# Mutating an antibody Fv against a DUF3892 domain

The target was a DUF3892 domain-containing protein from Chloroflexota. The site covered a set of strands and the loops beside them, including the C-terminal tail.

Target: MGTKKLDGLVEAVRYGPDGDIVAVRMYERRGPTYSDSKIISREELVKRLKKGQTIVAGERKMYLASTFQVRFPIRLAGEKGREKLVTTQETPPPHDQLDGVPVF

Starting Fv: VH: EVQLQQSGPELEKPGASVKISCKASGYTFTEYSMNWVKQSNGKSLEWIGNILPLFGLTSYNQKFKGRATLTVDKSSSTAYMQLKSLTSEDSAVYYCARKAYLYSGLDYWGQGTTLTVSS VL: DIQMTQSPASLSASVGETVTITCRASKNIKNALAWYQQKQGKSPQLLVYNADSLAEGVPSRFSGSGSGTQFSLKINSLQPEDFGSYYCQHIYKNRITFGGGTKLEIK

This is the structural model for those sequences.
């Protein structure tokens, strides 16, 4: 994983009935700091990834201000127009899969 | 200060419908999923389903799919559970409960609503 | 779906004793397990989340342990207020399942 600045950190995920993600809860970079976490749609997350944003799965360390524990990058995998949200999977899964991310 | 206040006891006949309310206060209602739980005979706990109010996203226990409907009114921070085609087996206490944001548990519960279904 | 097997179904104990309640999942649920206490006539209350973390205000005589498929709730030095029912619960994706419960009665 590179040393790029993080544009966002996803701390939780919600799956829909069909097995794909419908929403995530994430922190967003705002200049030198990060926002409070907020819930955004799958469509918005995909839009940000396609714009080249660096978004990871991880958690906020409560004891250290503005410090995150990064676990995995979040990326799009698979065919254009049918991409799936994944972390480290080499083969695109049939549905979105963010292993190890808490469900809300 | 988080509080979940449920509507009062219900007495219904078989075949009827009932709608139970759960008014939330003390937190940002739209950002936490609300869960509904049935307790039969003061013992068994069964999850009915949940709703994320921000987007109206629902998930249901298969046993209740088609009979239970979960809705919200964001302006009043109130969640609703409607149960139709009642039978005597639906006699139970029904709870609303908030999902803890990043944890595996339901951290705040309503006081419960007793439903009695009898001929 | 994941089955939760909670045991024992009932347990009699005296004040001051130590008791352990167990919960077994049919599949690996990592640490996605919670424990609840329900006193007669009251709503369930969260005791433990993420398998081993105590909820706010819960006395330290309660402890949760386990991961994967085997989980335990231990109550050291039982107090009169600890008698009641206990439930485990897991969450998998957006689905929740409860264990069958354990009624803890005064001997």
């Amino acid at each position: 994983m590179g040393t790029k600045k993080l544009d966002g950190l996803v701390e939780a995920v919600r799956y829909g009935p069909d097995g794909d993600i419908v929403a995530v809860r994430m922190y967003e970079r705002r200049g030198p700091t990060y926002s409070d976490s907020k819930i955004i749609s799958r469509e918005e997350l995909v839009k940000r990834l396609k714009k080249g944003q660096t978004i990871v799965a991880g958690e906020r360390k409560m004891y250290l201000a503005s410090t995150f524990q990064v676990r995995f990058p979040i990326r799009l995998a698979g065919e254009k127009g049918r991409e799936k949200l994944v972390t480290t999977q080499e083969t695109p899964p049939p549905h979105d899969q963010l292993d190890g991310v808490p469900v809300f | 200060e988080v509080q979940l206040q449920q509507s009062g006891p219900e007495l219904e006949k078989p075949g009827a419908s009932v709608k139970i309310s759960c008014k939330a206060s003390g937190y940002t209602f739209t950002e936490y999923s609300m869960n509904w739980v049935k307790q039969s005979n003061g013992k068994s706990l069964e999850w009915i389903g949940n709703i994320l109010p921000l987007f109206g996203l629902t998930s249901y226990n298969q046993k209740f799919k088609g009979r239970a409907t979960l809705t919200v009114d964001k302006s009043s921070s109130t969640a609703y559970m409607q149960l139709k085609s009642l039978t005597s087996e639906d006699s139970a206490v029904y709870y609303c409960a908030r999902k803890a944001y990043l944890y595996s548990g339901l951290d705040y519960w309503g006081q419960g609503t007793t439903l009695t279904v009898s001929s | 779906d994941i089955q939760m097997t909670q045991s024992p179904a009932s347990l009699s104990a005296s004040v001051g004793e130590t008791v352990t309640i167990t919960c077994r999942a049919s599949k690996n649920i990592k640490n996605a397990l919670a424990w609840y206490q329900q006193k007669q006539g009251k709503s369930p209350q969260l005791l433990v989340y993420n398998a081993d973390s105590l909820a706010e205000g819960v006395p330290s005589r309660f402890s949760g342990s386990g991961s994967g498929t085997q989980f335990s709730l231990k109550i050291n030095s039982l107090q009169p207020e600890d008698f009641g029912s206990y439930y485990c619960q897991h969450i998998y994706k957006n689905r929740i399942t409860f264990g069958g419960g354990t009624k803890l009665e005064i001997k």

All structures and binding effects here are model predictions, so experiments might tell a different story. Numbering is sequential along each chain. Binder residues carry a VH or VL label, and unlabelled residues are the target's.

## The VH loops facing R25 and I39

Following VH E31D, F55L and Y101F, the complex showed impaired predicted binding relative to the start. VH E31 had formed a salt bridge with R25, VH Y101 had hydrogen-bonded to that arginine, and VH F55 had rested against A23 and I39. Shortening the acid and removing the hydroxyl may have loosened the hold on R25, but the mutant had no reliable pose to check.

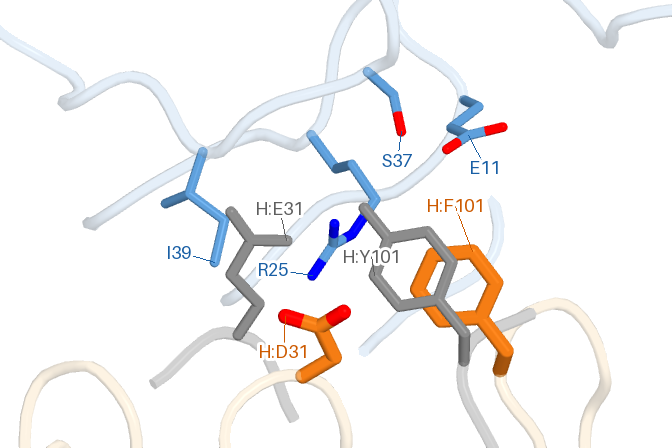
VH Y101F and E31D near E11, R25, S37 and I39, with old side chains gray, new ones orange and target residues blue. Here and below, any dashes link polar atoms that lie close in one sampled model; a bond that most other predictions lack is treated as absent in the text.

The binder with VH E31R, L57I and L102M was predicted to be a much weaker hit than the running best, still the starting Fv. Originally, VH L57 lay against V22 and made a backbone hydrogen bond to R14, while VH L102 touched E11. The mutant could not be placed with confidence. Putting an arginine where an acid had paired with R25 was a plausible cause, though it was not tested alone.

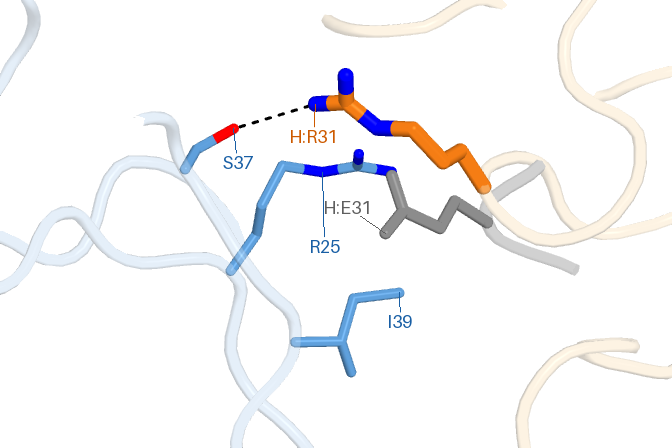
VH E31R with R25, S37 and I39.

When VH K99L, VH Y101K and VL Y92F were made, modelled recognition of the target improved, and this mutant became the running best. VH K99 had only grazed V103, whereas leucine packed against both V103 and F104, a sensible match for a hydrophobic tail. VH K101 still lay along R25, now with a backbone hydrogen bond, and VL 92 made no steady contact before or after. Elsewhere, VL I91 reached V103 and VL K93 bonded to the D96 backbone, while the VH E31 salt bridge and contacts with A23 and E11 were lost. Better burial of the tail may have outweighed those losses, but no single mutation could be credited.

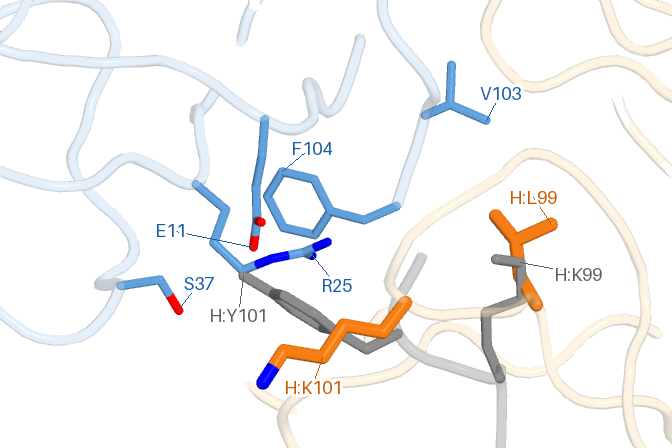
VH Y101K and K99L with E11, R25, S37, V103 and F104.

## CDR-H2 and CDR-L3 around R14 and Y15

In this model, VH L57R appeared to leave the binder far worse at binding the target. The leucine had sat by R14 and V22, and the arginine mutant gave no trustworthy pose. A positive charge so close to R14 was probably repelled.

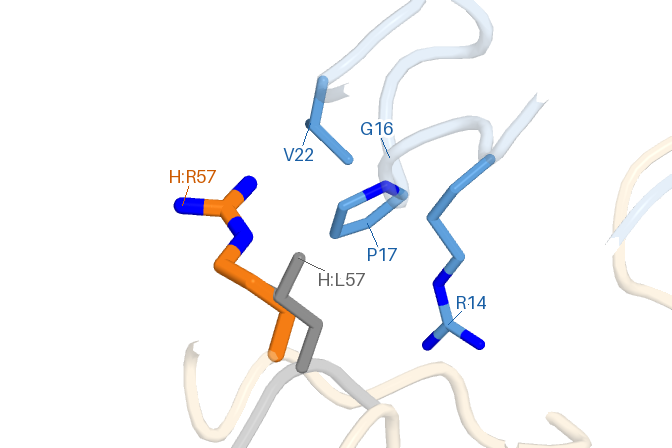
VH L57R with R14, G16, P17 and V22.

Following VL K93L and N94W, the modelled complex showed impaired binding. VL K93 had hydrogen-bonded to the backbone of G19 and D96, and VL N94 to that of Y15. Leucine kept only the packing on Y15, and tryptophan lay over G16, P17 and G19. Even with extra CDR-H2 contacts to I39 and A23, nonpolar surface seemed a poor substitute for those bonds.

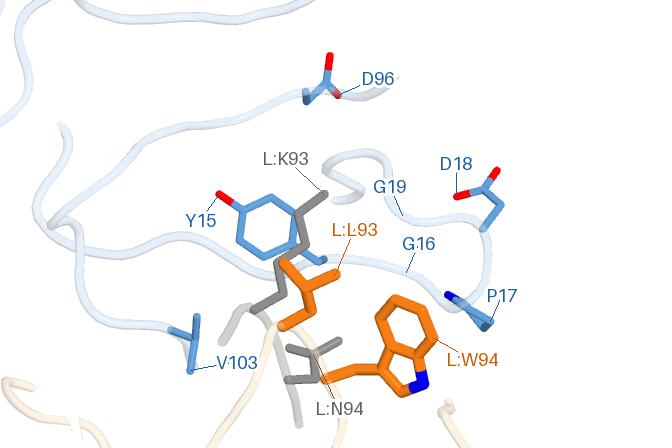
VL N94W and K93L with Y15, G16, P17, D18, G19, D96 and V103.

The binder with VH L52I came out as a far weaker predicted hit than the running best. Both isomers packed against R14 and F104, and the only contact lost was VL N94 against Y15, which hardly explained the drop. Branching closer to the backbone may have spoiled a snug fit.

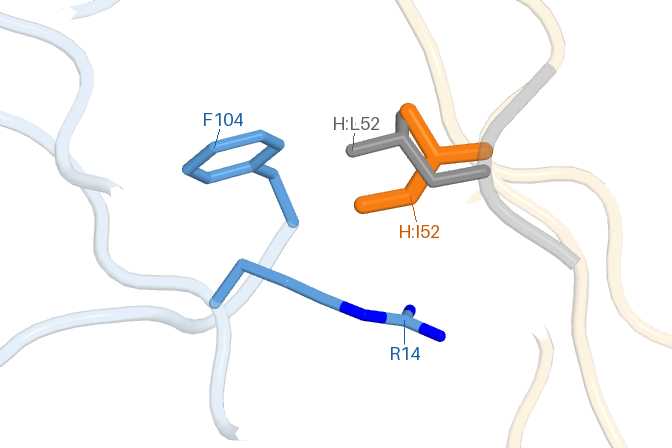
VH L52I with R14 and F104.

## The loops around the target's tail and adjacent strands

With VH S59N, L99V and K101N, predicted recognition deteriorated sharply. VH S59 had only brushed R14 and Y15, but VH L99 had covered V103 and F104, and VH K101 had lain along R25. No dependable pose emerged, so it was only an inference that the shorter replacements at VH 99 and 101 fell short of their partners.

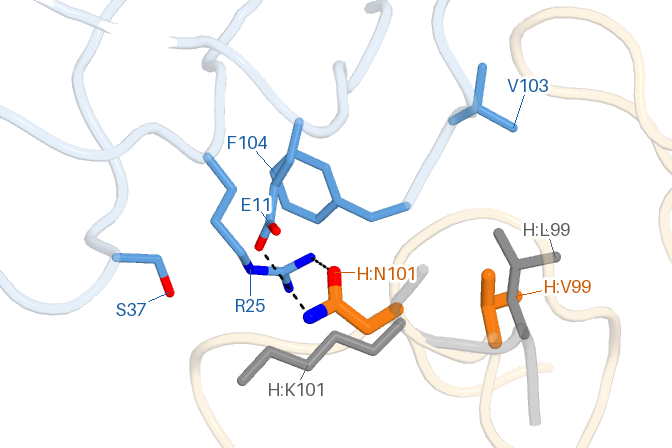
VH K101N and L99V with E11, R25, S37, V103 and F104.

In the model, VH L54F, VH S59H and VL I91Y left the binder about as good at binding as before, and they were not kept. The new aromatics at VH 54 and VL 91 met the same partners, I39 and V103. VH H59 added a hydrogen bond to the Y15 backbone and packed on G16, and VH F55 gained V22 and A23, while VL N94 shifted its packing from Y15 to V103. Larger side chains fitted, but together brought no clear benefit.

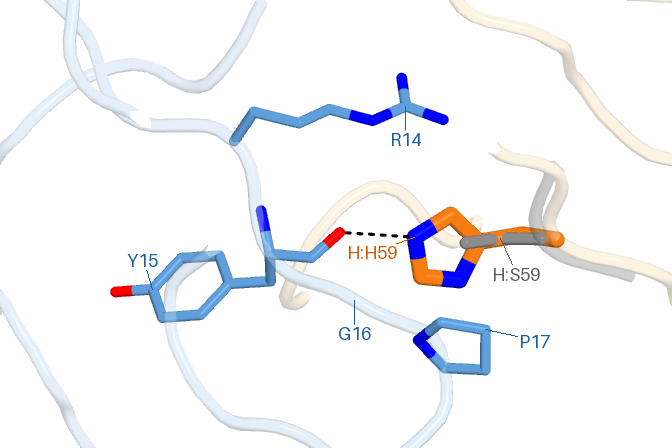
VH S59H with R14, Y15, G16 and P17.

After VH L99W, Y103I and S104K, computed binding was impaired. Tryptophan packed on V103 and bonded to its backbone, but lacked leucine's contact with F104. VH 103 lost its faint touch on P102, and VH K104 traded serine's hydrogen bond to the V103 backbone for packing on P102. VH K101 also left R25 for a salt bridge with E11 and contacts with A12 and F104. The added bulk may have pushed CDR-H3 into a less favorable arrangement.

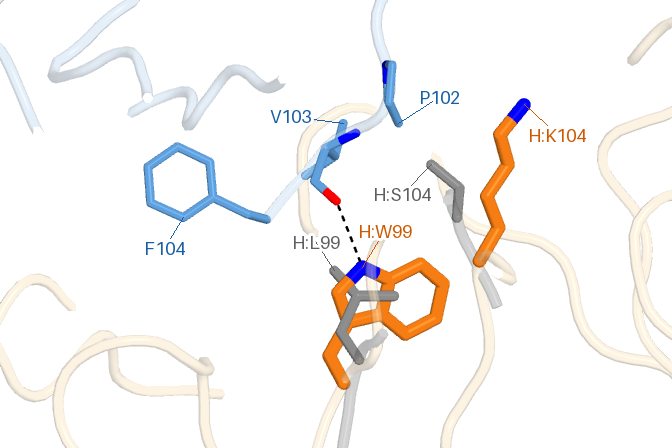
VH L99W and S104K with P102, V103 and F104.

VH S104Y alone gave a weaker predicted hit than the running best. Tyrosine bonded to the V101 backbone and packed on P102, and VH L102 regained E11, but the bond to the V103 backbone was gone. As with lysine, this suggested that the small serine suited the tail better.

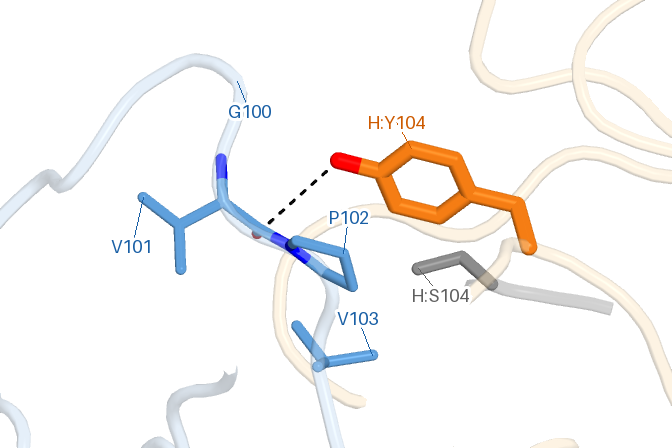
VH S104Y with G100, V101, P102 and V103.

Once VH S33I and VL I91F were made, modelled recognition deteriorated severely. VH S33 had sat just within reach of R14 and F104, and VL I91 against V103. The mutant's pose was uncertain. Because tyrosine had been accommodated at VL 91, crowding by VH I33 was the likelier explanation, though an unproven one.

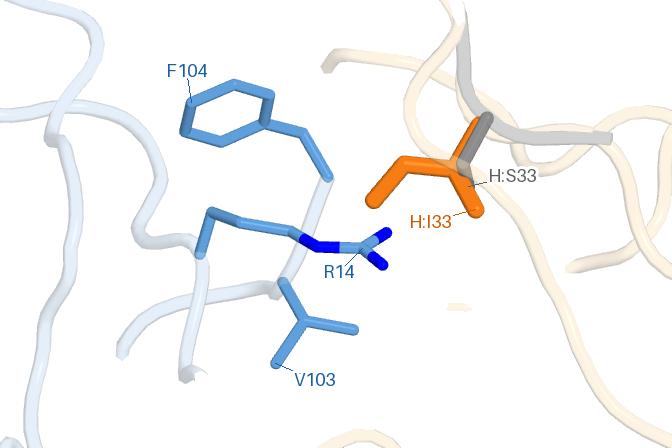
VH S33I, laid onto the earlier design's pose, with R14, V103 and F104.

## CDR-L1 beside D99

In this model, VL K30L appeared to make the binder better at binding the target, and it joined the running best. The lysine had formed a salt bridge with D99. Leucine simply packed against that residue, and VL F92 picked up Q97. The contacts did not fully explain the gain, but salt bridges at an interface edge often barely repay the cost of shedding water.

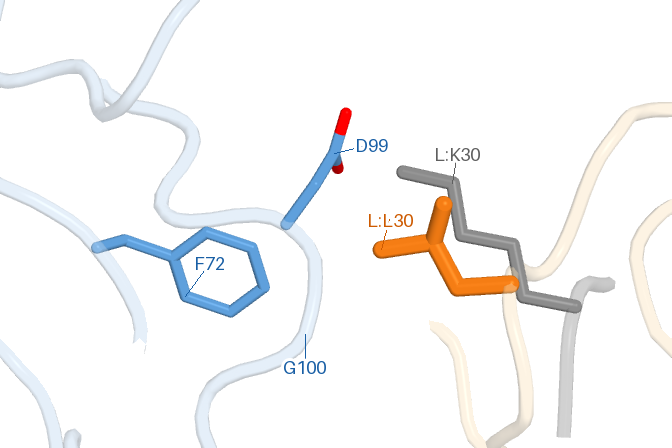
VL K30L with F72, D99 and G100.

## The R14–G19 stretch

Following VH F55L and L57D, the complex showed improved predicted binding, and both mutations were carried forward. Aspartate gave up leucine's contact with V22, but kept the backbone hydrogen bond and packing with R14 and added a salt bridge to it. VH L55 left I39 and only skimmed V22 and A23. VL K93 gained packing on G19, VL N94 moved its backbone partner from Y15 to G16, and the light-chain contacts with D99 and Q97 disappeared. Charge pairing with R14 would fit both this result and the loss with VH L57R, although aspartate was never tested alone.

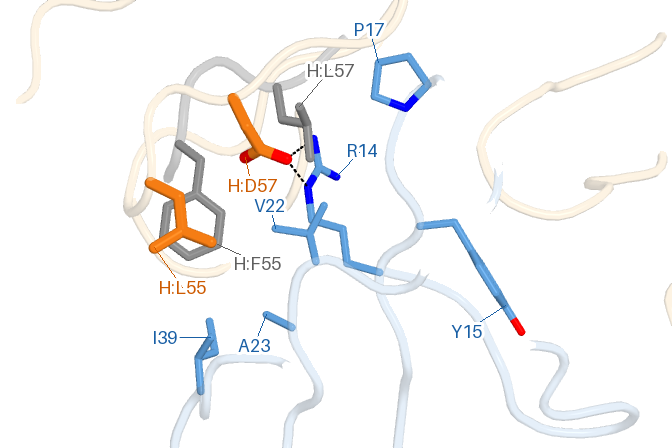
VH L57D and F55L with R14, Y15, P17, V22, A23 and I39.

On this background, VH L52I was predicted to be a much weaker hit than the running best. Isoleucine again touched R14 and F104. VL N94 regained its bond to Y15, but packing was lost between VH L54 and I39, VH D57 and R14, and VL K93 and G19. The repeat suggested that leucine's exact shape helped seat the surrounding loops.

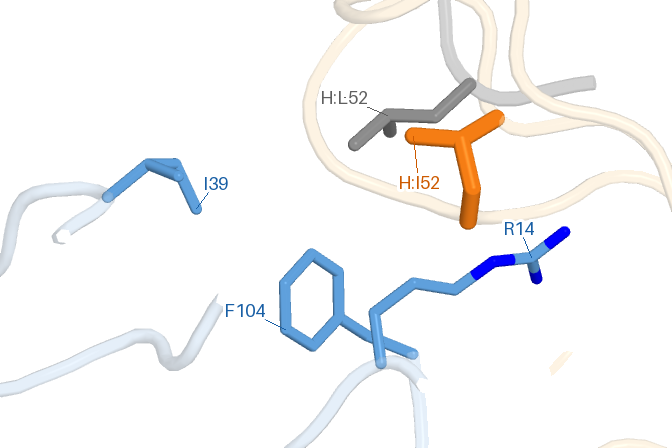
VH L52I with R14, I39 and F104.

With VL K93V and N94M, computed recognition deteriorated greatly. Valine still packed on Y15 and G19 but made neither of lysine's hydrogen bonds to the G19 and D96 backbone. Methionine lost the bond to G16 and scarcely reached Y15. As with the earlier hydrophobic pair, the exposed target backbone seemed to need polar partners.

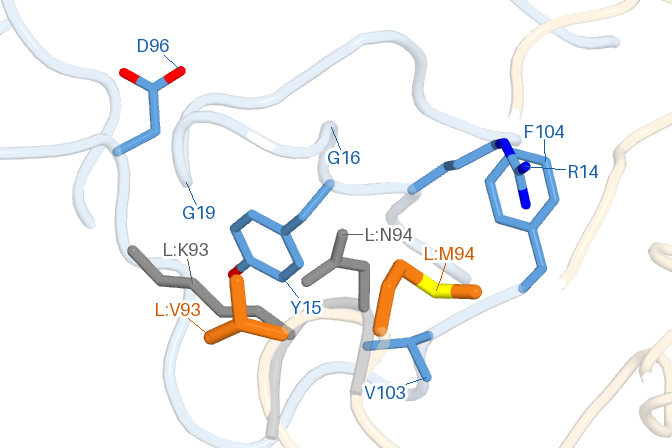
VL K93V and N94M with R14, Y15, G16, G19, D96, V103 and F104.

## What the target wants from a binder

The best design carried VH F55L, L57D, K99L and Y101K with VL K30L and Y92F. It was predicted to bind far better than the start, with a confidently modelled interface.

Final Fv: VH: EVQLQQSGPELEKPGASVKISCKASGYTFTEYSMNWVKQSNGKSLEWIGNILPLLGDTSYNQKFKGRATLTVDKSSSTAYMQLKSLTSEDSAVYYCARLAKLYSGLDYWGQGTTLTVSS VL: DIQMTQSPASLSASVGETVTITCRASKNILNALAWYQQKQGKSPQLLVYNADSLAEGVPSRFSGSGSGTQFSLKINSLQPEDFGSYYCQHIFKNRITFGGGTKLEIK

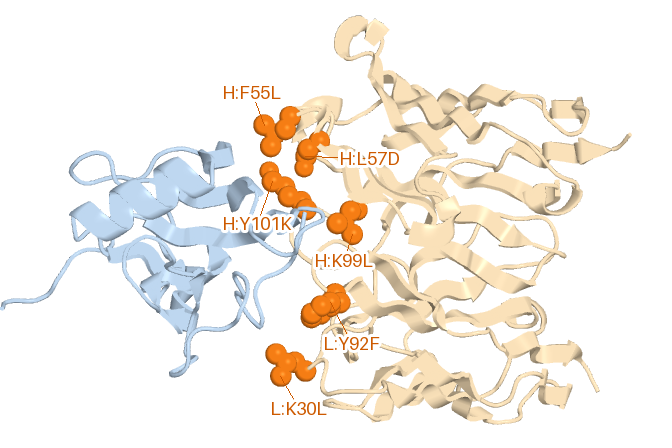
The whole final complex, with the target pale blue, the binder pale orange and side chains that differ from the start as orange spheres.

The predictions favored surrounding R14 with an acid at VH 57, a hydrogen bond from VH N50, and leucine at VH 52. On the V103–F104 tail, they favored mid-sized hydrophobic residues at VH 99 and VL 91, with a small serine at VH 104 to bond to the backbone. Along Y15–G19 and at D96, they preferred the polar pair VL K93 and N94. VH L54 covered I39, VH L102 touched E11, and VH K101 lay along R25 despite the like charge. Leucine was preferred to lysine at VL 30.

The predictions argued against arginine at VH 57, isoleucine at VH 52, large residues at VH 104 and hydrophobic pairs at VL 93 and 94. Arginine at VH 31, isoleucine at VH 33, and valine or tryptophan at VH 99 were also suspect, but appeared only alongside other mutations.